Single changes in a minibinder against a glycosyl transferase family 1 protein

The target was a glycosyl transferase family 1 domain-containing protein from Alphaproteobacteria.

Target sequence: MSPELAARDAAWLPARPIRVAPEPNLPRDHHPLPRAVAEPPHILAIGRLEPQKDMALALRTFAVLRAQRPARLTILGDGPDRARLEALSRRLGIAQDVAMPGFVGDVAQRLSHAACLLMTSRYEGFPAVPVEALAADVPVVATDCSPVLRGLIATPLHGEVVADRHPALLAAALGRAIALPPISDGVRPANATPYSSPTAARRYLDIFDEAITLHPLRCK

Starting sequence of the 88-residue minibinder: HLTEEEEQAELIEIARELIDIVEARLEELDEAEEEDEDFKLSEDDKRVLKTLKKAVKKLRKLADDEASVDELEKGIAQVALIAAYFFL

The two are predicted to dock like this:
Amino acid sequence: MSPELAARDAAWLPARPIRVAPEPNLPRDHHPLPRAVAEPPHILAIGRLEPQKDMALALRTFAVLRAQRPARLTILGDGPDRARLEALSRRLGIAQDVAMPGFVGDVAQRLSHAACLLMTSRYEGFPAVPVEALAADVPVVATDCSPVLRGLIATPLHGEVVADRHPALLAAALGRAIALPPISDGVRPANATPYSSPTAARRYLDIFDEAITLHPLRCK
Amino acid sequence: HLTEEEEQAELIEIARELIDIVEARLEELDEAEEEDEDFKLSEDDKRVLKTLKKAVKKLRKLADDEASVDELEKGIAQVALIAAYFFL
Repeated sequence: MSPELAARDAAWLPARPIRVAPEPNLPRDHHPLPRAVAEPPHILAIGRLEPQKDMALALRTFAVLRAQRPARLTILGDGPDRARLEALSRRLGIAQDVAMPGFVGDVAQRLSHAACLLMTSRYEGFPAVPVEALAADVPVVATDCSPVLRGLIATPLHGEVVADRHPALLAAALGRAIALPPISDGVRPANATPYSSPTAARRYLDIFDEAITLHPLRCK
Repeated sequence: HLTEEEEQAELIEIARELIDIVEARLEELDEAEEEDEDFKLSEDDKRVLKTLKKAVKKLRKLADDEASVDELEKGIAQVALIAAYFFL
């Protein structure tokens, strides 16, 4: 990503950092879905089962975490790597704690029960899933796959961007994220949904349009 | 500083623009599928496309019905997320 694009994306994120949000009062009737975090902690990963998303790293990361504590992982998506990932989960001894139910269109319900979103992508041009997670008060642990994520995950309360693609480092970050206190309803973070104002939604749409336009169809 | 009605009107416009972007890419996909022997959609891709088309139809109805800000926000997010999942 070019420095100009990264600076533009960083200016959009975090347009409303927690400590300097220009609107101290959120509209009283604009609330994300209530969060009912499951026990044991439930980790969510979302994306196509293709090399770009590197869900094998997600499984290896979860295996390290699971050796230390009770937890569950759901990977929402499908793709050519499914069979290989299922085999890997069995080899790692975690298959009973991992679900791969395929793609679902309404991720908000799944996020409302998640303790953390895990993103292991090699690269991302559009941060749809992390934005939805943070809007739902779900912390994000991500690889350093996009400059936009550094602005989006602005404080430890939002989670962590882990530079090294090591399962142990990602698992340690997951452990810290799971232990984070909920961002209480009375004190919403400045990182409201990308749709919480027309200005934010317009910028989100511009980034989306650029990403969609630049990404070739498979047959190109 | 925007009223609820002003936010709603802006989100309706944004919803319509998002729909236009997604439908243009869906048309390109349909053309590629018809014209390119090497282009193949898996059964999983077809299921996601059906879900995306339903989400677009729902968002269009929300915009046409001048739905609440909350409903519009959720509909926009749903379409954008499914489209990003499929295309990106």

All structures and binding effects here were computed rather than measured, and may be mistaken.

The first mutant changed binder alanine 80, which lay against target Phe208 from helix 3, to leucine. It was predicted to be a much better binder and became the parent sequence. Leucine kept that contact and also reached target Phe126 and Tyr195, probably filling an aromatic hollow that a methyl group had left largely empty.

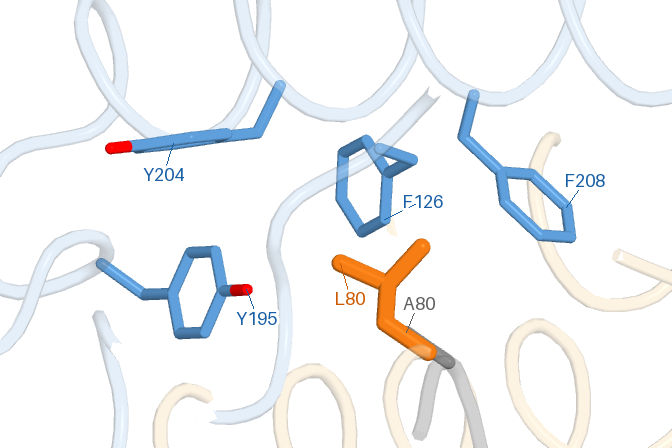
Alanine 80 to leucine near target Phe126, Tyr195 and Phe208, with the old side chain gray, the new one orange and target residues blue. The close-ups each come from a single predicted structure, whose polar contacts are dashed; the discussion ignores those that don't recur across predictions.

At the binder's C terminus, leucine 88 was changed to phenylalanine. The leucine touched target Phe208, Ala211, Ile212 and His215 and made a backbone hydrogen bond to Arg48. Modelled binding was weaker than the parent's. The ring kept those partners and added target Phe126, but binder Leu80 lost Phe126, suggesting that the two side chains competed for it.

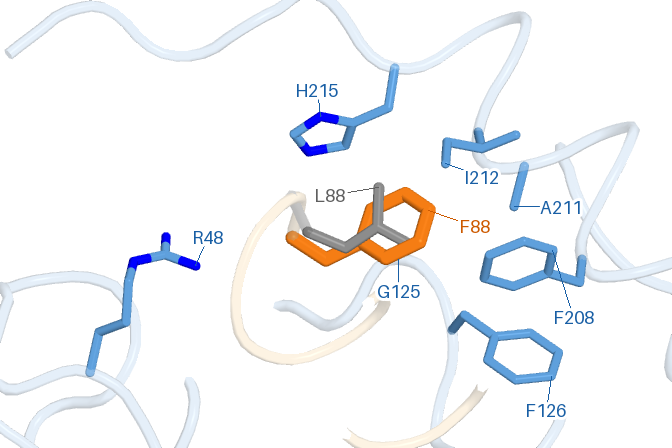
Leucine 88 to phenylalanine among target Arg48, Phe126, Phe208, Ile212 and His215.

Binder phenylalanine 87, resting on target Ile212 and Leu217 at the end of helix 3, was changed to isoleucine. This change was predicted to disfavor binding strongly. The mutant could not be placed reliably on the target, so one can only suspect that this hydrophobic patch needed the reach of a flat ring.

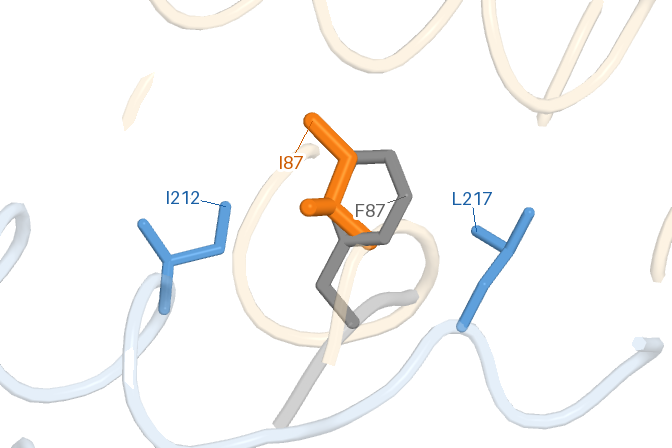
Phenylalanine 87 to isoleucine, overlaid on the parent's pose beside target Ile212 and Leu217.

Binder tyrosine 85, in helix 3, was changed to serine. The tyrosine lay against target Gly47, Arg48, Gly77 and Phe103, with a backbone hydrogen bond to Arg48 and a hydrogen bond to the Asp78 backbone. The mutant was computed to bind far less strongly than the parent. The binder shifted, and serine only grazed target Gly125 and Phe126, as though the tyrosine had anchored the pose.

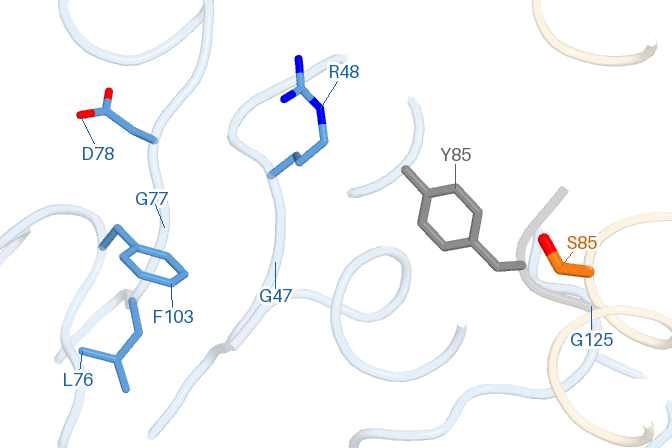
Tyrosine 85 to serine, with target Gly47, Arg48, Gly77, Asp78 and Phe103.

In binder helix 1, valine 22, which touched target Phe208, was changed to phenylalanine. The prediction was a large destabilization of the complex. The ring added target Ile212, but binder Leu18 lost target Phe208 and binder Arg25 lost its hydrogen bond to Ile212. The extra bulk apparently displaced useful neighbors.

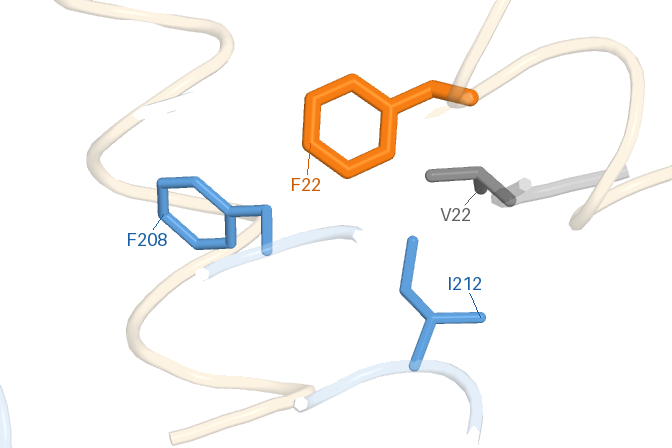
Valine 22 to phenylalanine beside target Phe208 and Ile212.

A turn along that helix, arginine 25 was changed to tryptophan. The arginine leaned on target Ile212 and hydrogen-bonded to the backbones of Ile212 and His215. With tryptophan in place, the binder was expected to fall far short of the parent. No dependable pose emerged, but a rigid indole would be unlikely to bridge backbone carbonyls as arginine can.

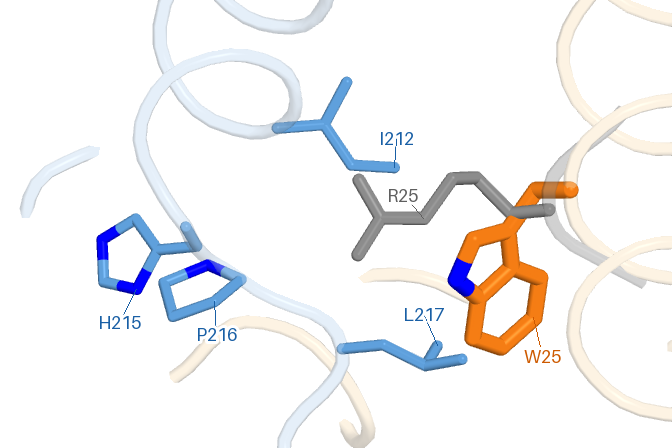
Arginine 25 to tryptophan, overlaid on the parent's pose near target Ile212, His215 and Leu217.

Binder isoleucine 21, which met target Phe208 and Asp209 from helix 1, was changed to lysine. This mutant was modelled as a severely compromised binder. Lysine formed a salt bridge with Asp209 and touched target Leu205 but left Phe208, and the charge pair probably could not repay the lost hydrophobic contact.

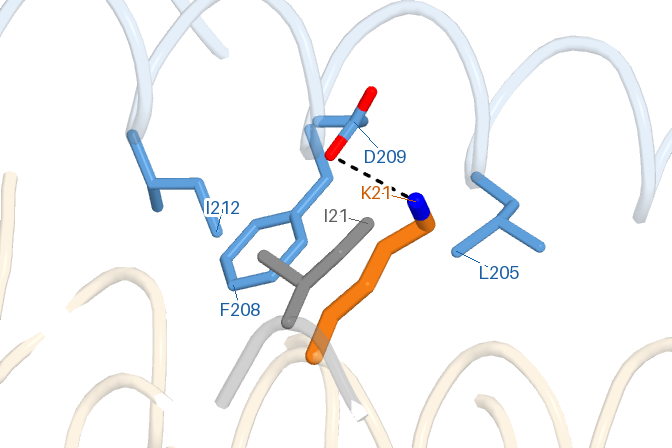
Isoleucine 21 to lysine near target Leu205, Phe208 and Asp209.

Leucine 41, in a binder loop with no persistent target contact, was changed to isoleucine. Predicted binding was about as strong as in the parent, which was retained. Isoleucine found no steady partner either, consistent with a conservative change at the edge of the interface.

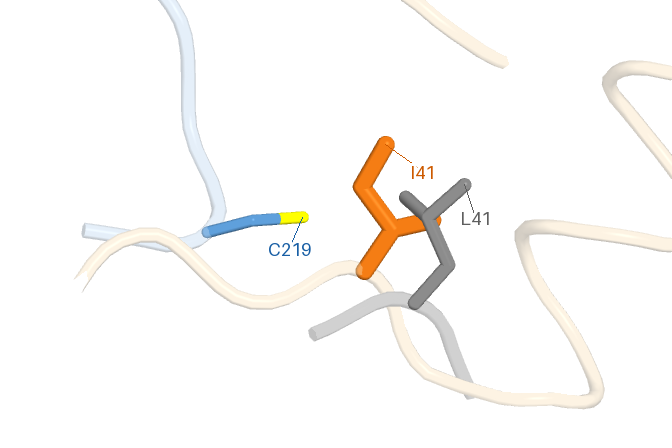
Leucine 41 to isoleucine near target Cys219.

Binder tyrosine 85, seated between target Arg48, Gly77 and Phe103, was next changed to asparagine. In the computation, this heavily disfavored binding. As with serine, the pose moved and the residue merely brushed target Gly125 and Phe126. A small polar group seemed no substitute for the ring.

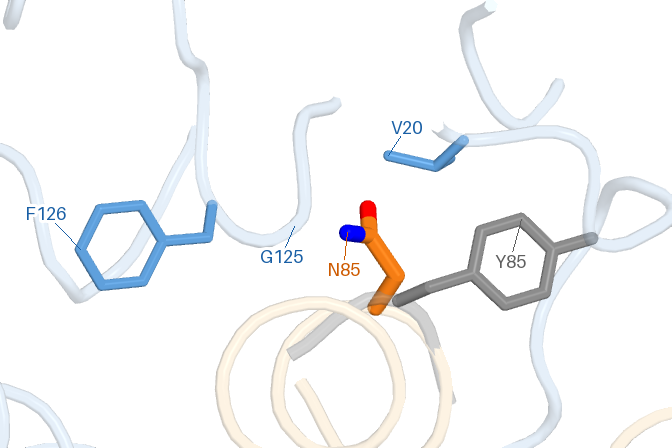
Tyrosine 85 to asparagine, with the parent overlaid on the new pose near target Val20, Gly125 and Phe126.

The same tyrosine, which reached the backbone of target Asp78, was then changed to glutamine. The mutant was predicted to bind much more weakly than the parent. Glutamine kept only target Phe103 and neither hydrogen bond, suggesting that a longer amide still lacked the shape to span this site.

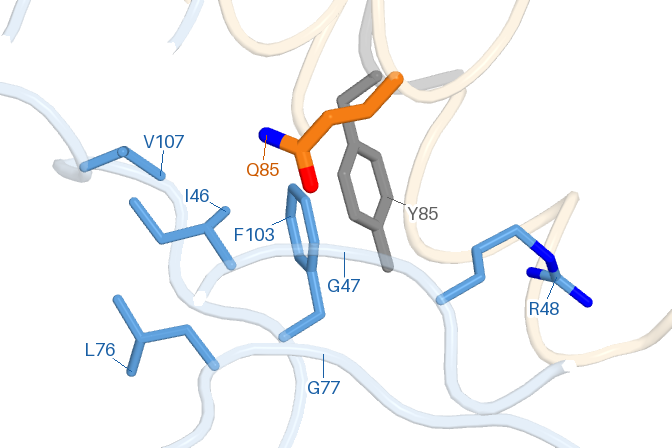
Tyrosine 85 to glutamine among target Gly47, Arg48, Gly77 and Phe103.

Binder alanine 84, in helix 3 and in glancing contact with target Arg48, Phe126, Ala128 and Phe208, was changed to leucine. The computed effect on the complex was strongly destabilizing. Leucine engaged Phe126 and Phe208, but binder Leu80 lost Phe126 and binder Tyr85 lost its backbone hydrogen bond to Arg48. With Leu80 a turn away, there was probably little room left.

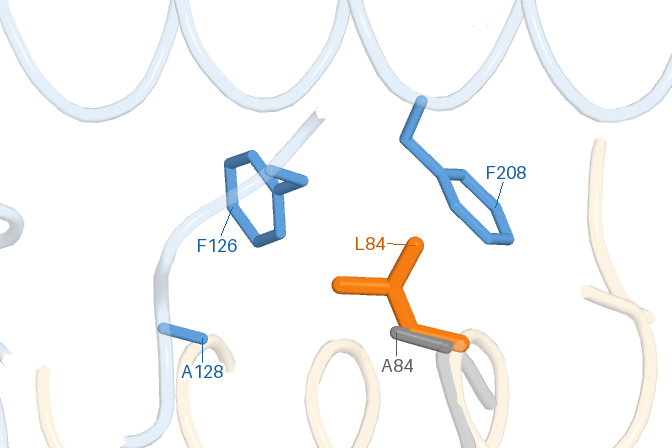
Alanine 84 to leucine beside target Phe126, Ala128 and Phe208.

Earlier in helix 3, binder glutamate 73, which lay against target Tyr195 and Ser196, was changed to glycine. This binder was predicted to outbind the parent by a wide margin and became the new parent sequence, carrying Leu80 and Gly73. Glycine itself hardly met the target, but binder Leu11 now touched target Ser196, and binder Val69 made a backbone hydrogen bond to it. Removing the side chain may have let the helices settle closer.

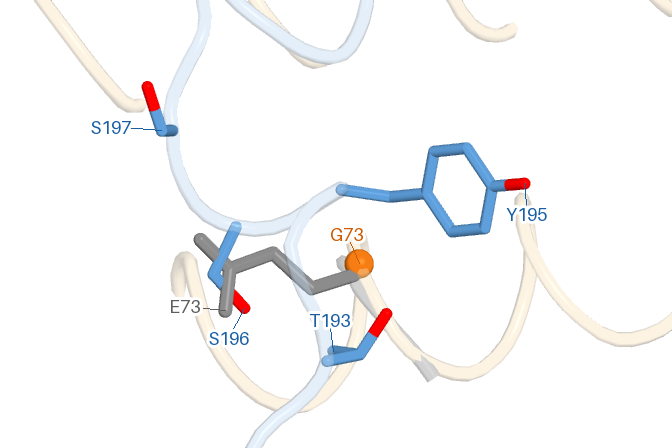
Glutamate 73 to glycine near target Thr193, Tyr195 and Ser196.

In binder helix 2, valine 48, which touched target Phe103, was changed to alanine. The mutant was modelled as roughly equivalent to the parent and was not carried forward. Alanine still reached Phe103, so the extra methyl groups seemed dispensable.

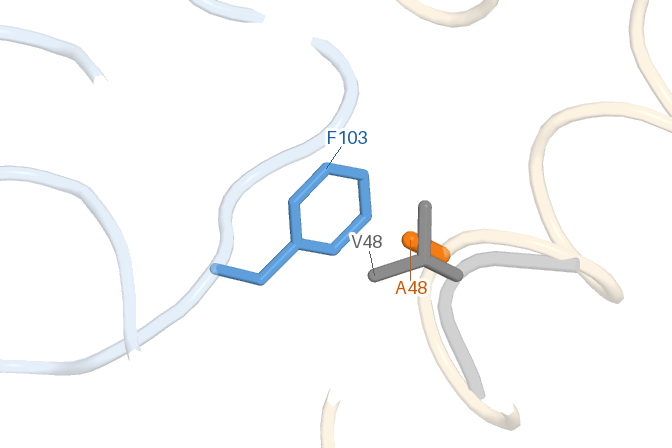
Valine 48 to alanine beside target Phe103.

Binder isoleucine 76, set against target Tyr195 from helix 3, was changed to tyrosine. Predicted binding was far weaker than the parent's. Tyrosine kept Tyr195, touched target Ala201 and hydrogen-bonded to the Ala201 and Leu205 backbones. However, the salt bridge from binder Asp45 to target Arg218 disappeared, as did the contacts of binder Leu11 with target Pro198 and binder Thr51 with target Phe103. Accommodating the ring may have strained the fit elsewhere.

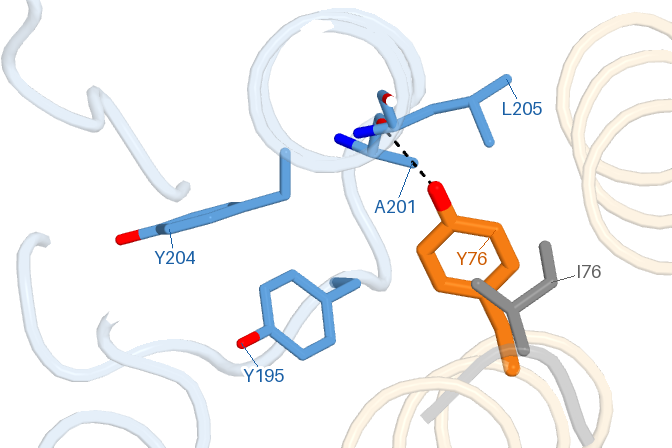
Isoleucine 76 to tyrosine among target Tyr195, Ala201, Tyr204 and Leu205.

Binder glycine 73, which skimmed target Thr193, Tyr195 and Ser196, was changed to threonine. Taken alone, this was predicted to disfavor binding. Threonine rested on Tyr195, while binder Leu11 and Val69 lost their links to Ser196. Like glutamate, it seemed to act as a spacer, which pointed to size more than charge.

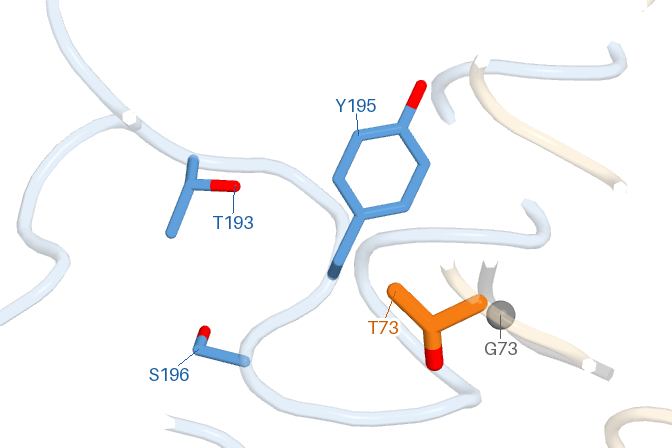
Glycine 73 to threonine near target Thr193, Tyr195 and Ser196.

Binder phenylalanine 87 to isoleucine was also tried in the Gly73 parent, where the residue touched target Ile212 and Leu217 and made a backbone hydrogen bond to His215. The mutant was again computed to bind far less strongly. Its placement was again uncertain, leaving no contacts to explain the loss.

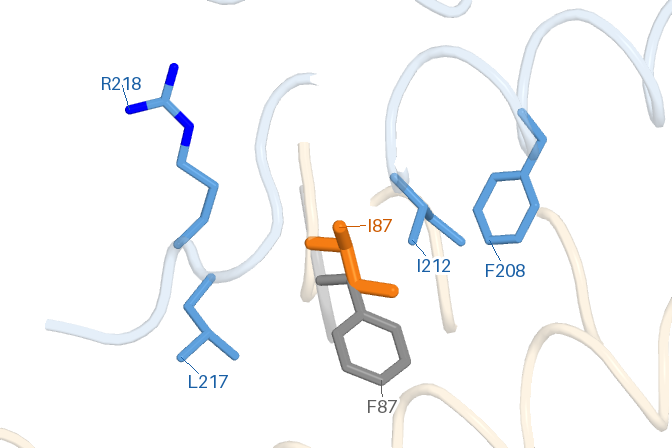
Phenylalanine 87 to isoleucine, with target Phe208, Ile212, Leu217 and Arg218.

Binder lysine 74, in helix 3 and just within reach of target Thr193, was changed to arginine. The change was predicted to destabilize binding. Arginine held no lasting contact, and binder Val69 traded its hydrogen bond to target Ser196 for simple packing. The contacts did not show why so mild a change should do this.

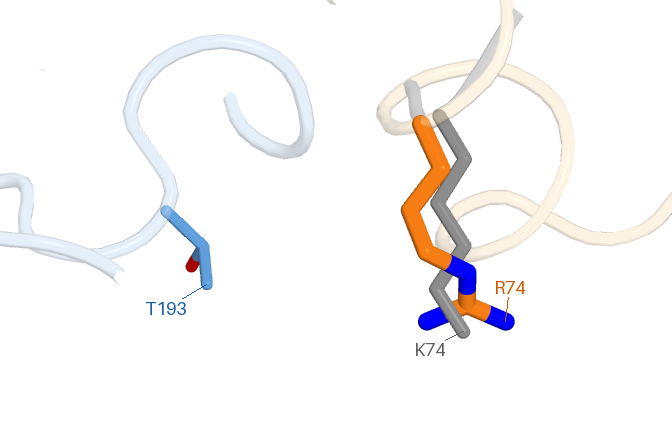
Lysine 74 to arginine near target Thr193.

Binder phenylalanine 86, which made a backbone hydrogen bond to target Arg218 from helix 3, was changed to glutamate. With this change the binder was expected roughly to match the parent, which was kept. Glutamate only grazed target Arg48 and Arg218, and the ring it replaced had probably contributed little.

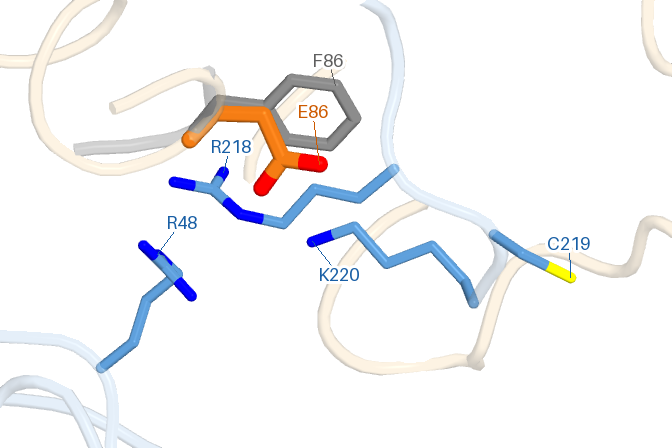
Phenylalanine 86 to glutamate near target Arg48 and Arg218.

The best design overall combined alanine 80 to leucine with glutamate 73 to glycine. It was predicted to bind far better than the start, with a confidently modelled interface.

Its sequence: HLTEEEEQAELIEIARELIDIVEARLEELDEAEEEDEDFKLSEDDKRVLKTLKKAVKKLRKLADDEASVDELGKGIAQVLLIAAYFFL

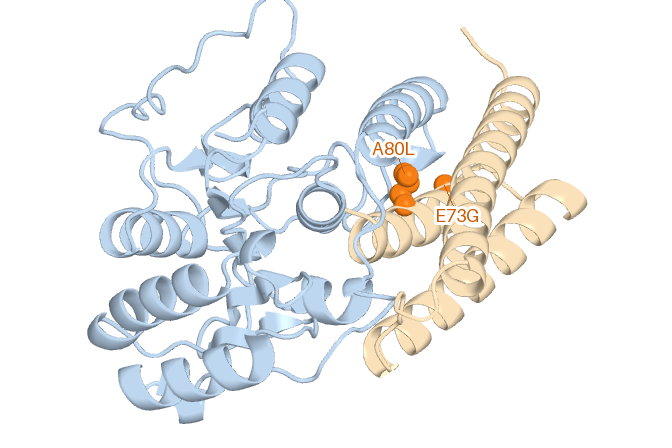
The whole final complex, with the target pale blue, the binder pale orange and the changed positions 73 and 80 as orange spheres.

The predictions favored a binder that covered the hydrophobic surface around target Phe208 with aliphatic side chains: Leu18, Ile21 and Val22 from helix 1, and Leu80, which also reached target Phe126 and Tyr195. Around that core they favored tyrosine at binder position 85 for the site between target Arg48 and Phe103, phenylalanine at 87 against target Ile212 and Leu217, and arginine at 25 for the nearby target backbone. At binder position 73, opposite target Tyr195 and Ser196, glycine did best of the residues tried.

They disfavored added bulk at binder positions 22, 76, 84 and 88, where new contacts came at the expense of existing ones, as well as smaller polar residues at 85, lysine at 21 despite its salt bridge, and arginine at 74. Positions 41, 48 and 86 each tolerated the one change tried. Enlarging a side chain improved predicted binding only at position 80, where the target appeared to leave room for it.